Scientist: The target is a Roseobacteraceae protein annotated as "membrane fusogenic activity": MSLADDLANKLAARVIAHVEKTGDDDMIAVMARALGDSSQTLQEAFVTSVRVQRAAIRAERLLRDRIAEFEAKKRTVKSDD

The starting binder is a nanobody: EVQLVESGGGLVQPGRSLTLSCAASGFTASTALSGWYRQAPGKQRELVAAIIGTLLWYADSVKGRFTISRDNAKNSIYLQMNSLRPEDTALYYCAAVPLGYSSTQYWGQGTQVTVSS

Modelled complex:
């Protein structure tokens, strides 16, 4: 894994953690612009990493919510009996 | 033509300091993405610190103890390592990605740092 990929993943994780905690979605664009001023390679890797990591978070939430929904249905069905 | 040459490693006691140097040739360090990696025996290589422009990044395990810097006049990157611990023992590598659209990354030969009583 390259230095650009390694650094981008670490920066993206920190920015995403900040956004999840505070709702400051603008930070993604601010960081991408700052990185692009110095390195287009790092900027591209950062934007990609943010996209991938956020998609994984959303997918995990969707799965978790769907599992909880089906467990609730099983309890209500068993209660009717 | 691109070369990175590390120096400054050695054997030191815990709590002491070392400065690692990485002399770059064949590209301009001031515009490159540069970093220091380390690899301890039996462990995966890990990024320790990185510098691009004015942006600095540090691994949590070294934050507050290590400082990465660049001397543009000497075309060199440095790692100041303070409050060294036995767990900092590793082979330290300089790495750089020169300015451009290339994803080519260059490595130095590595310099050994051993922290031992």
């Amino acid at each position: 894994m390259s230095l650009a990929d390694d650094l981008a993943n670490k920066l993206a994780a920190r920015v995403i953690a900040h956004v999840e905690k505070t709702g400051d979605d603008d930070m993604i664009a601010v960081m991408a612009r700052a990185l692009g001023d110095s390195s287009q390679t790092l900027q591209e890797a950062f934007v990609t990493s943010v996209r991938v990591q956020r998609a994984a978070i959303r997918a995990e939430r969707l799965l978790r919510d769907r599992i909880a929904e089906f467990e609730a249905k099983k309890r209500t069905v068993k209660s009717d009996d | 033509e691109v070369q990175l040459v590390e120096s400054g490693g050695g054997l030191v006691q815990p709590g002491r300091s070392l400065t690692l140097s990485c002399a770059a040739s064949g590209f301009t360090a001031s515009t490159a993405l540069s970093g220091w990696y380390r690899q301890a025996p039996g462990k995966q290589r890990e990024l320790v610190a990185a510098i691009i422009g004015t942006l600095l990044w540090y691994a949590d395990s070294v934050k507050g103890r290590f400082t990465i810097s660049r001397d543009n006049a000497k075309n060199s990157i440095y790692l100041q390592m303070n409050s060294l611990r036995p767990e900092d023992t590793a082979l330290y590598y300089c790495a750089a990605v020169p300015l451009g659209y290339s994803s080519t990354q260059y490595w130095g030969q590595g310099t050994q740092v051993t922290v031992s009583s």

How does it sit, numbering each chain sequentially?

Colleague: Both the structures and the outcomes here come from computation, not from an assay. The binder's CDR1 Leu33, framework Tyr37 and Leu47, CDR2 Ala50 and Trp57, and CDR3 Gln105 line the target's N-terminal helix, around Leu3, Ala4, Asp6, Leu7 and Lys10. Binder Ile52 reaches a second patch, at target Ser38 and Ser39.

Scientist: We'll call the best design so far the template. The first trial is I52V, shortening that CDR2 residue against target Ser38 and Ser39. Suppose I claim it makes a better binder. Agree or disagree?

Colleague: Agree, it is predicted to bind better, and it becomes the template. Val52 keeps target Ser38 and lets go of Ser39. A compact side chain may fit more comfortably beside this helix end.

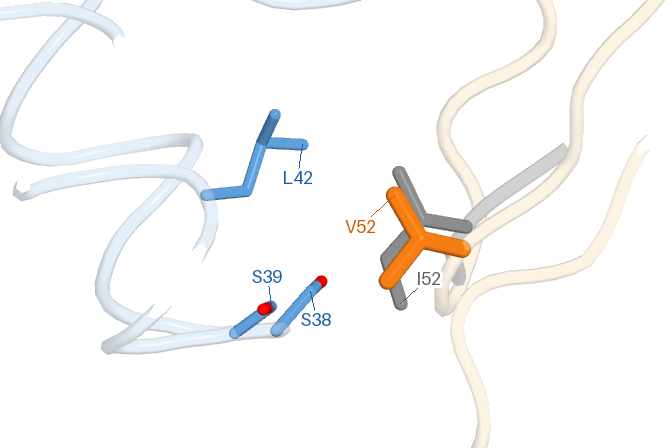
I52V beside target Ser38, Ser39 and Leu42, with the old side chain gray, the new one orange and target residues blue. Here and below, any dashes link polar atoms that lie close in one sampled model; the text follows the consensus of the predictions, so the two can differ.

Scientist: In CDR3, Ser103 only grazes target Thr41. What would you anticipate from S103K?

Colleague: Essentially no change in predicted binding, so the template stays. Lys103 forms a salt bridge with target Asp5, but the attraction may only just repay the cost of pulling both charges away from water.

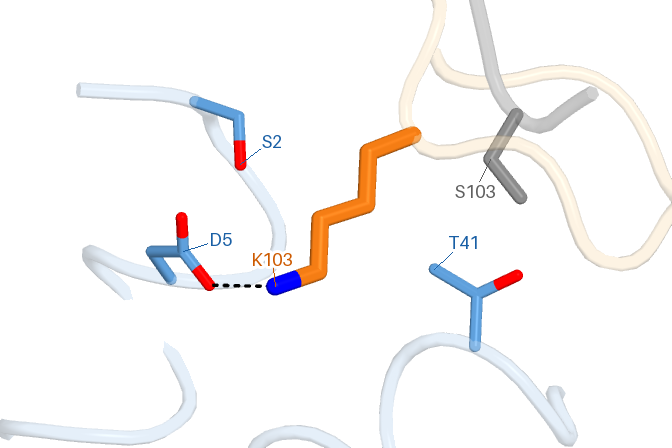
S103K with target Ser2, Asp5 and Thr41.

Scientist: Val97, also in CDR3, brushes target Leu3. Does V97I bind more tightly or more loosely?

Colleague: More tightly, by prediction, and the mutation is carried forward. Ile97 rests against target Ala4, although binder Leu47 loses target Lys10. The extra carbon probably improves the nonpolar fit at the start of the helix.

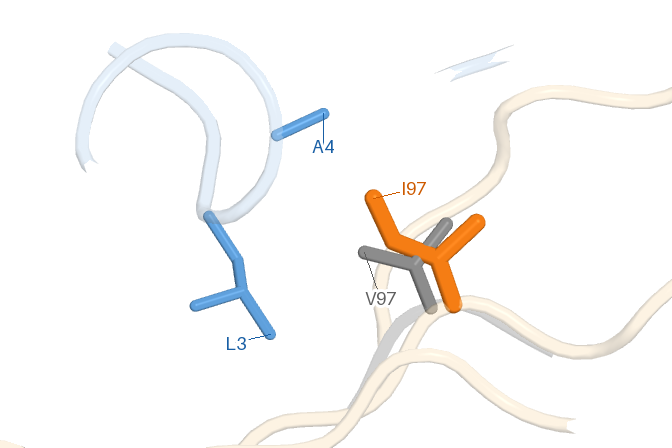
V97I with target Leu3 and Ala4.

Scientist: CDR3's Gly100 has no lasting contact with the target. Should G100Y count as a gain-of-binding mutation?

Colleague: No, it is computed to lose binding and is set aside. Tyr100 finds no steady partner either, though binder Leu99 now meets target Ser39. The contacts don't explain the loss.

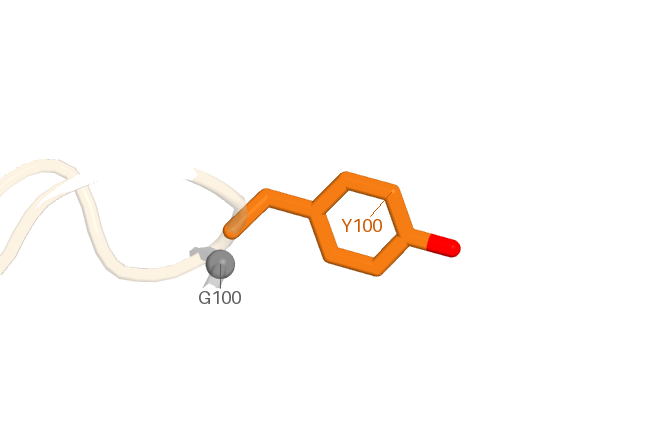
G100Y, with no target residue near enough to draw.

Scientist: CDR2's Gly53 skims target Ser38, while binder Gln105 lies against target Ser2 and Leu3 and hydrogen-bonds to the Leu3 backbone. Weaker or stronger with G53T/Q105K?

Colleague: Far weaker in the prediction, so neither is kept. No reliable pose emerges, leaving no new contacts to read. Lysine might disrupt the glutamine's hydrogen bond, or threonine might strain CDR2; this trial can't separate them.

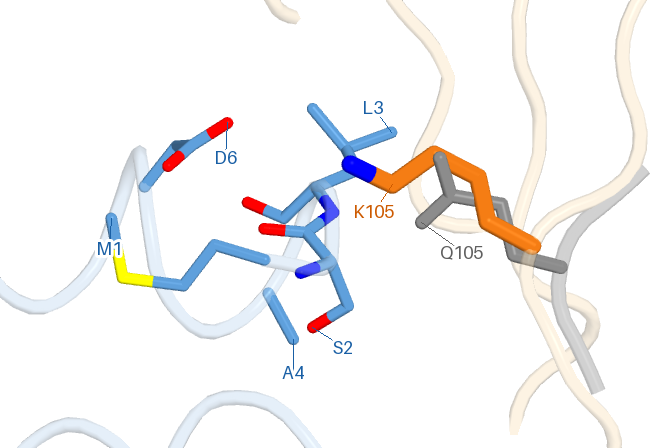
Q105K, with the variant laid onto the earlier design's pose, near target Ser2, Leu3, Ala4 and Asp6.

Scientist: In CDR3, Ile97 sits on target Ala4 and Ser102 has no steady partner. Would I97Y/S102Q hurt the binder's grip?

Colleague: Yes, it is expected to weaken binding, and the template stands. Tyr97 touches target Ser2 and Ala4, while Gln102 stays free. Binder Leu33 and Trp57 gain helix contacts, but binder Tyr37 loses its hydrogen bond to the target's Leu3 backbone, and Val52 leaves target Ser38. The pair may shift how the binder sits.

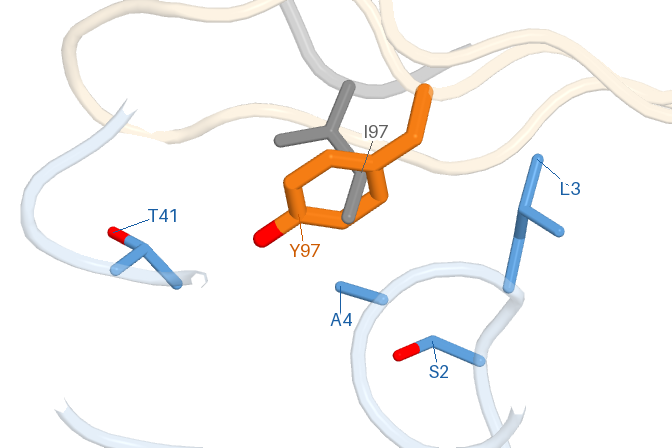
I97Y with target Ser2, Leu3, Ala4 and Thr41.

Scientist: CDR1's Leu33 covers target Leu3 and Ala4, and CDR3's Ala96 just reaches that Leu3. I claim L33S/A96G beats the template. Do you agree?

Colleague: I disagree; predicted binding is far worse, and both are dropped. Ser33 hardly reaches target Leu3, Gly96 holds no contact, and binder Val52 trades target Ser38 for Leu42. Lost hydrophobic cover is a plausible cause, though glycine could also loosen the base of CDR3.

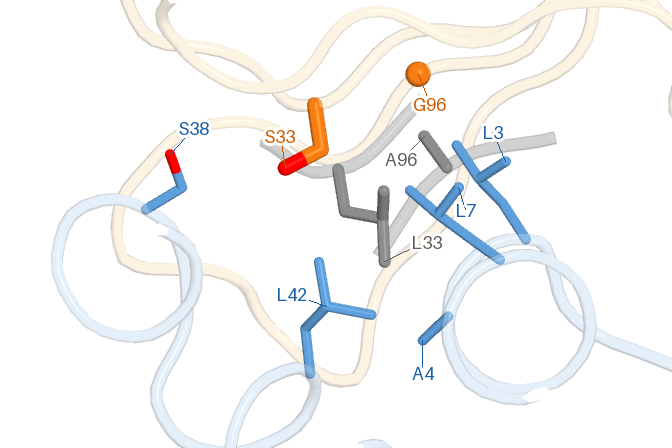
L33S/A96G with target Leu3, Ala4, Leu7, Ser38 and Leu42.

Scientist: Neither Leu99 nor Gly100 in CDR3 holds on to the target. What do you anticipate from L99G/G100Y?

Colleague: A predicted improvement, and both join the template. Gly99 makes no steady contact, but Tyr100 lies across target Gly36, Ser38, Ser39 and Gln40. It hydrogen-bonds to the Gly36 backbone and pairs backbone to backbone with Gln40. Binder Tyr101 also meets Gln40, and both it and binder Ser102 gain backbone hydrogen bonds to target Thr41. Since G100Y alone fares worse, glycine at 99 probably gives the loop the freedom to settle here.

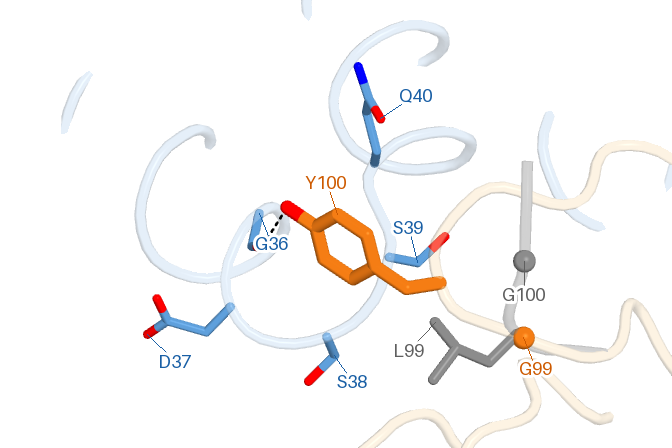
L99G/G100Y, with the old binder laid onto the new pose, beside target Gly36 through Gln40.

Scientist: Y100K replaces that ring lying on target Gly36 and Ser38 through Gln40. Tighter or looser?

Colleague: Neither; it is modelled to bind about as well, and tyrosine stays. Lys100 touches target Asp37 and Ser38 and keeps the backbone bond with Gln40, though binder Tyr101 loses its bond to target Thr41. A long side chain near an acidic residue can apparently stand in for the ring.

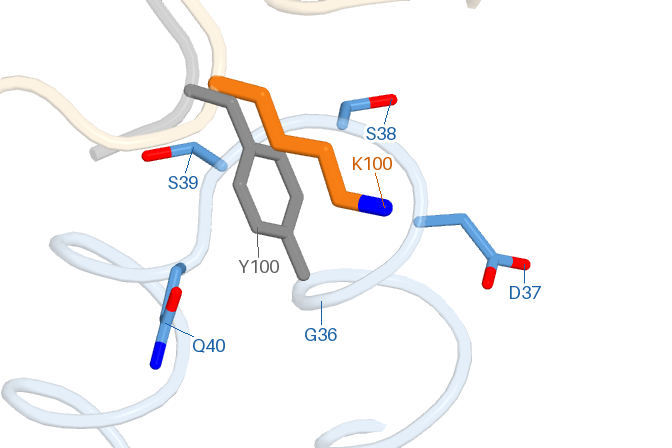
Y100K with target Gly36 through Gln40.

Scientist: Ala95, at the base of CDR3, lightly touches target Leu3. Is A95H a gain-of-binding mutation?

Colleague: No, it brings a large predicted loss and is discarded. His95 presses on target Leu3, but binder Gln105 loses both its packing and its hydrogen bond there, and binder Tyr37 stops packing against target Asp6. The ring probably crowds the residues around Leu3.

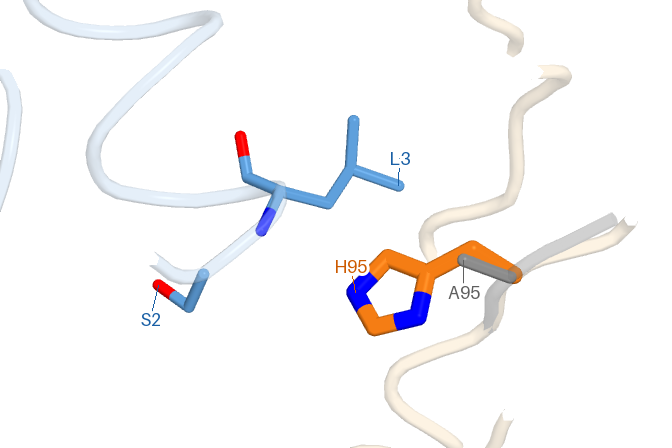
A95H with target Ser2 and Leu3.

Scientist: CDR2's Trp57 lies on target Leu7 and Lys10, and binder Gln105 holds target Ser2 and Leu3. Weaker or stronger with W57F/Q105F?

Colleague: Weaker, as computed, so the template is unchanged. Phe57 keeps both partners and adds target Arg14, which also bonds to binder Tyr58 and Asp60. Phe105 retains the packing but lacks the hydrogen bond to target Leu3. That may be the cost, though this trial alone can't assign it.

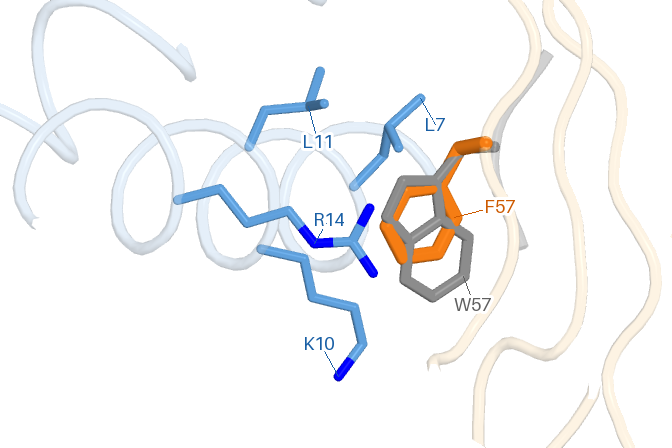
W57F with target Leu7, Lys10, Leu11 and Arg14.

Scientist: Binder Leu33 contacts target Leu3 and Ala4, and binder Val52 contacts target Ser38. Would L33F/V52M hurt the grip?

Colleague: Yes, predicted binding weakens greatly, and neither is kept. Phe33 adds target Leu7 and Leu42, and Met52 spreads over target Leu35, Ser38, Ser39 and Leu42. Meanwhile binder Ala50 loses target Leu7, and binder Tyr101 its bond to target Thr41. The combined bulk may prop the surfaces apart.

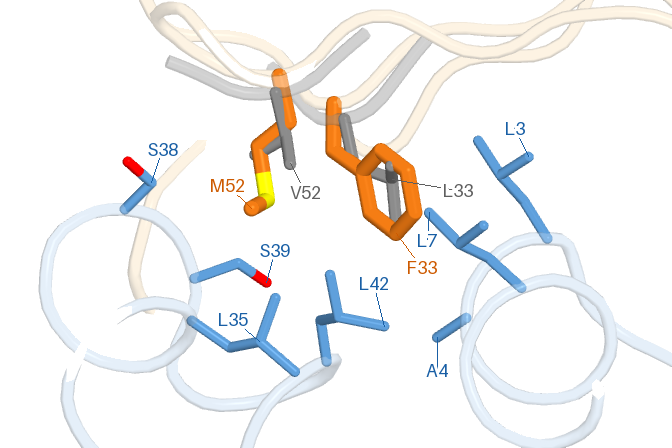
L33F/V52M among target Leu3, Leu7, Leu35, Ser38 and Leu42.

Scientist: Y100S/Q105M changes the binder's tyrosine on the target's Gly36 to Gln40 stretch and its glutamine bonded to target Leu3. Say I call it a better binder. Agree or disagree?

Colleague: Disagree; it is predicted to bind worse, and the template holds. Ser100 makes backbone-mediated hydrogen bonds with target Ser38, Gln40 and Thr41 but lacks the ring's packing. Met105 touches target Ser2 and Leu3 without the hydrogen bond. Either loss could matter.

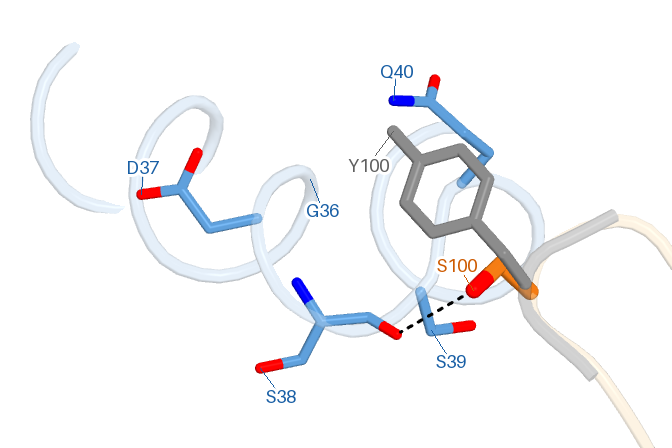
Y100S with target Gly36 through Gln40.

Scientist: Binder Val52 rests on target Ser38, and binder Ser102 has a backbone hydrogen bond to target Thr41. What would you expect of V52P/S102T?

Colleague: A decline in computed binding, so both are left behind. Thr102 keeps the bond, while Pro52 moves to target Leu7 and Leu35. Binder Gly53 gains a backbone bond to target Ser38, and Trp57 adds target Leu11 and Arg14. Proline may reshape CDR2 unfavorably, but its effect isn't isolated.

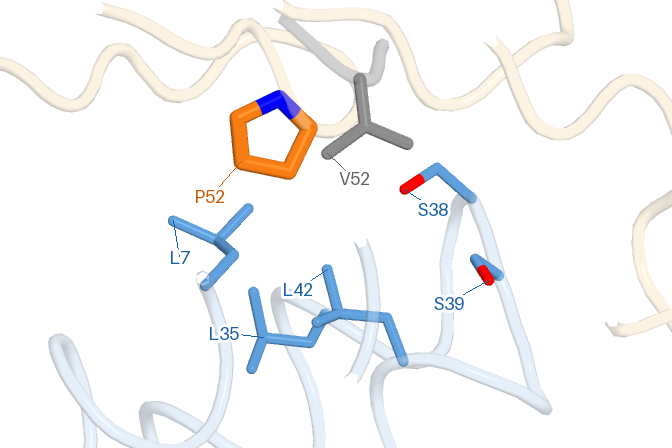
V52P with target Leu7, Leu35, Ser38, Ser39 and Leu42.

Scientist: I97V/Y100T shrinks the CDR3 residues on target Ala4 and on the Gly36 to Gln40 stretch. Does it bind more tightly or more loosely?

Colleague: More loosely, the prediction says, and it isn't adopted. Val97 only grazes target Leu3, Thr100 only grazes target Thr41, and binder Tyr101 loses its bond to that threonine. CDR3 seems to slacken on both patches, consistent with the earlier preference for isoleucine at 97.

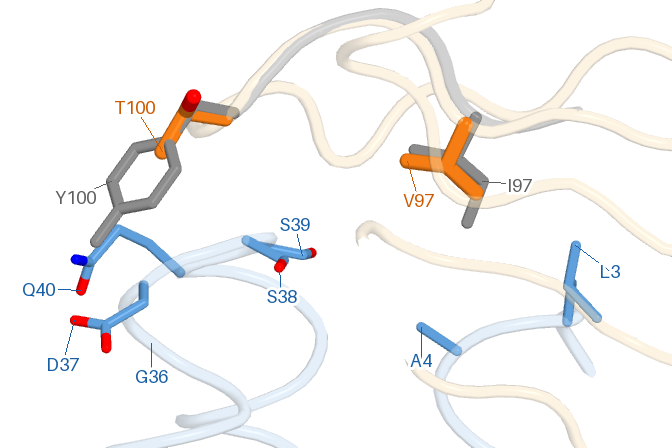
I97V/Y100T with target Leu3, Ala4 and Gly36 through Gln40.

Scientist: Take V52M alone, replacing the valine against target Ser38. Does that gain binding?

Colleague: No, it loses predicted binding, so valine stays. Met52 again reaches target Leu35, Ser38, Ser39 and Leu42, and binder Tyr101 again loses its bond to target Thr41. Methionine may disturb the patch that CDR3 uses. The drop is smaller than with L33F/V52M, suggesting that Phe33 adds harm in that pair.

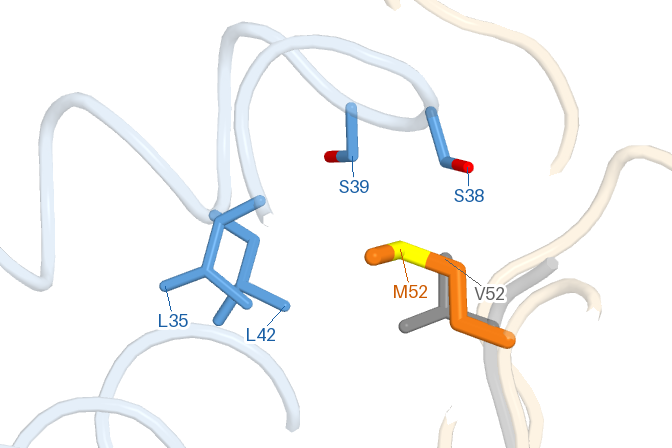
V52M with target Leu35, Ser38, Ser39 and Leu42.

Scientist: CDR1's Gly35 scarcely meets target Leu3, and CDR2's Gly53 skims target Ser38. Weaker or stronger with G35F/G53R?

Colleague: Weaker, as modelled, and both glycines remain. Phe35 contacts target Leu3 and Leu7, while Arg53 only brushes target Asp37 and Ser38. Binder Leu33 and Leu47 both come off target Leu3, with Leu33 also trading target Ala4 for Ser39. The ring may displace existing packing, though arginine could contribute.

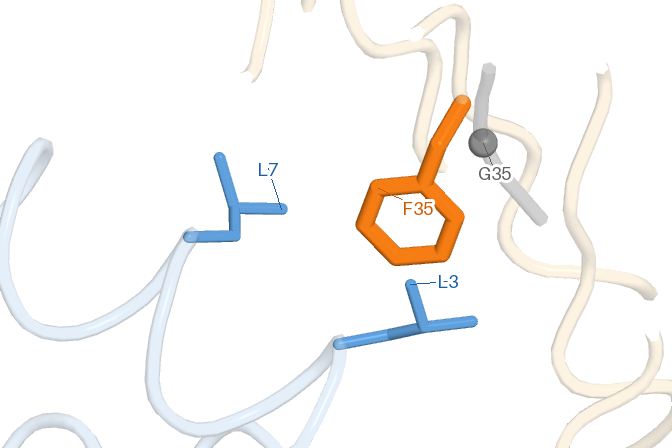
G35F with target Leu3 and Leu7.

Scientist: Would W57F alone, shrinking the ring on target Leu7 and Lys10, hurt the grip?

Colleague: No, binding is expected to hold steady, and the template keeps tryptophan. Phe57 retains both contacts and adds target Arg14, which gains a backbone hydrogen bond with binder Tyr58 and a salt bridge with binder Asp60. Either ring seems adequate, which points to Q105F as the likely liability in W57F/Q105F.

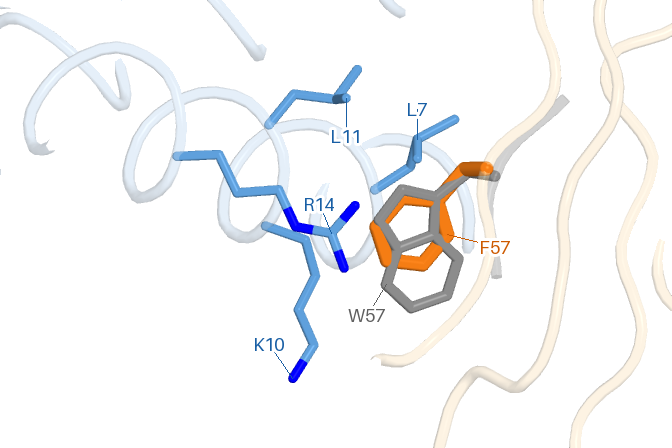
W57F beside target Leu7, Lys10, Leu11 and Arg14.

Scientist: Which design ranks best overall?

Colleague: The one carrying I52V/V97I/L99G/G100Y, which has a confidently modelled interface and is predicted to bind far better than the start: EVQLVESGGGLVQPGRSLTLSCAASGFTASTALSGWYRQAPGKQRELVAAIVGTLLWYADSVKGRFTISRDNAKNSIYLQMNSLRPEDTALYYCAAIPGYYSSTQYWGQGTQVTVSS

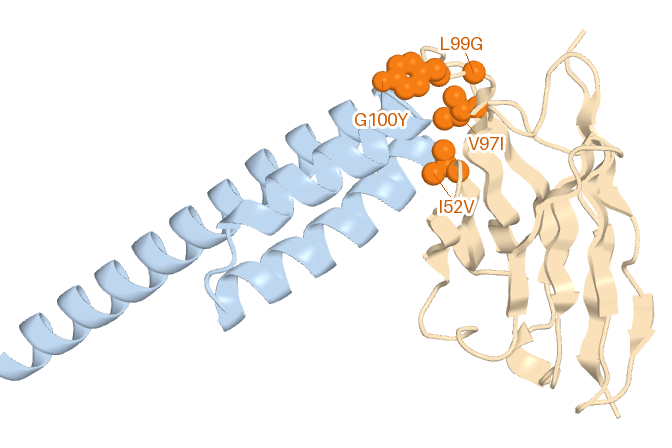
The whole final complex, with the target pale blue, the binder pale orange and side chains that differ from the start as orange spheres.

Scientist: So what does this target want from a binder?

Colleague: The predictions favor holding two patches together. On the target's N-terminal helix, they favor aliphatic packing from binder Leu33, Leu47, Ala50 and Ile97, an aromatic ring at 57, and hydrogen bonds from binder Tyr37 and Gln105. Every variant replacing that glutamine fares worse, though each carries a second mutation.

Along target Gly36 to Thr41, they favor a compact valine at binder position 52 and a CDR3 that makes backbone hydrogen bonds through positions 100 to 102, with glycine at 99 and tyrosine or lysine at 100.

They disfavor bulk at binder position 95, methionine at 52, and Tyr100 while Leu99 remains. Paired mutations also caution against resizing Leu33, enlarging Gly35 or Gly53, and putting serine or threonine at 100. New salt bridges at the edge bring no clear predicted gain, and extra contacts tend not to pay when they displace the packing around target Leu3 or the backbone bonds at target Thr41.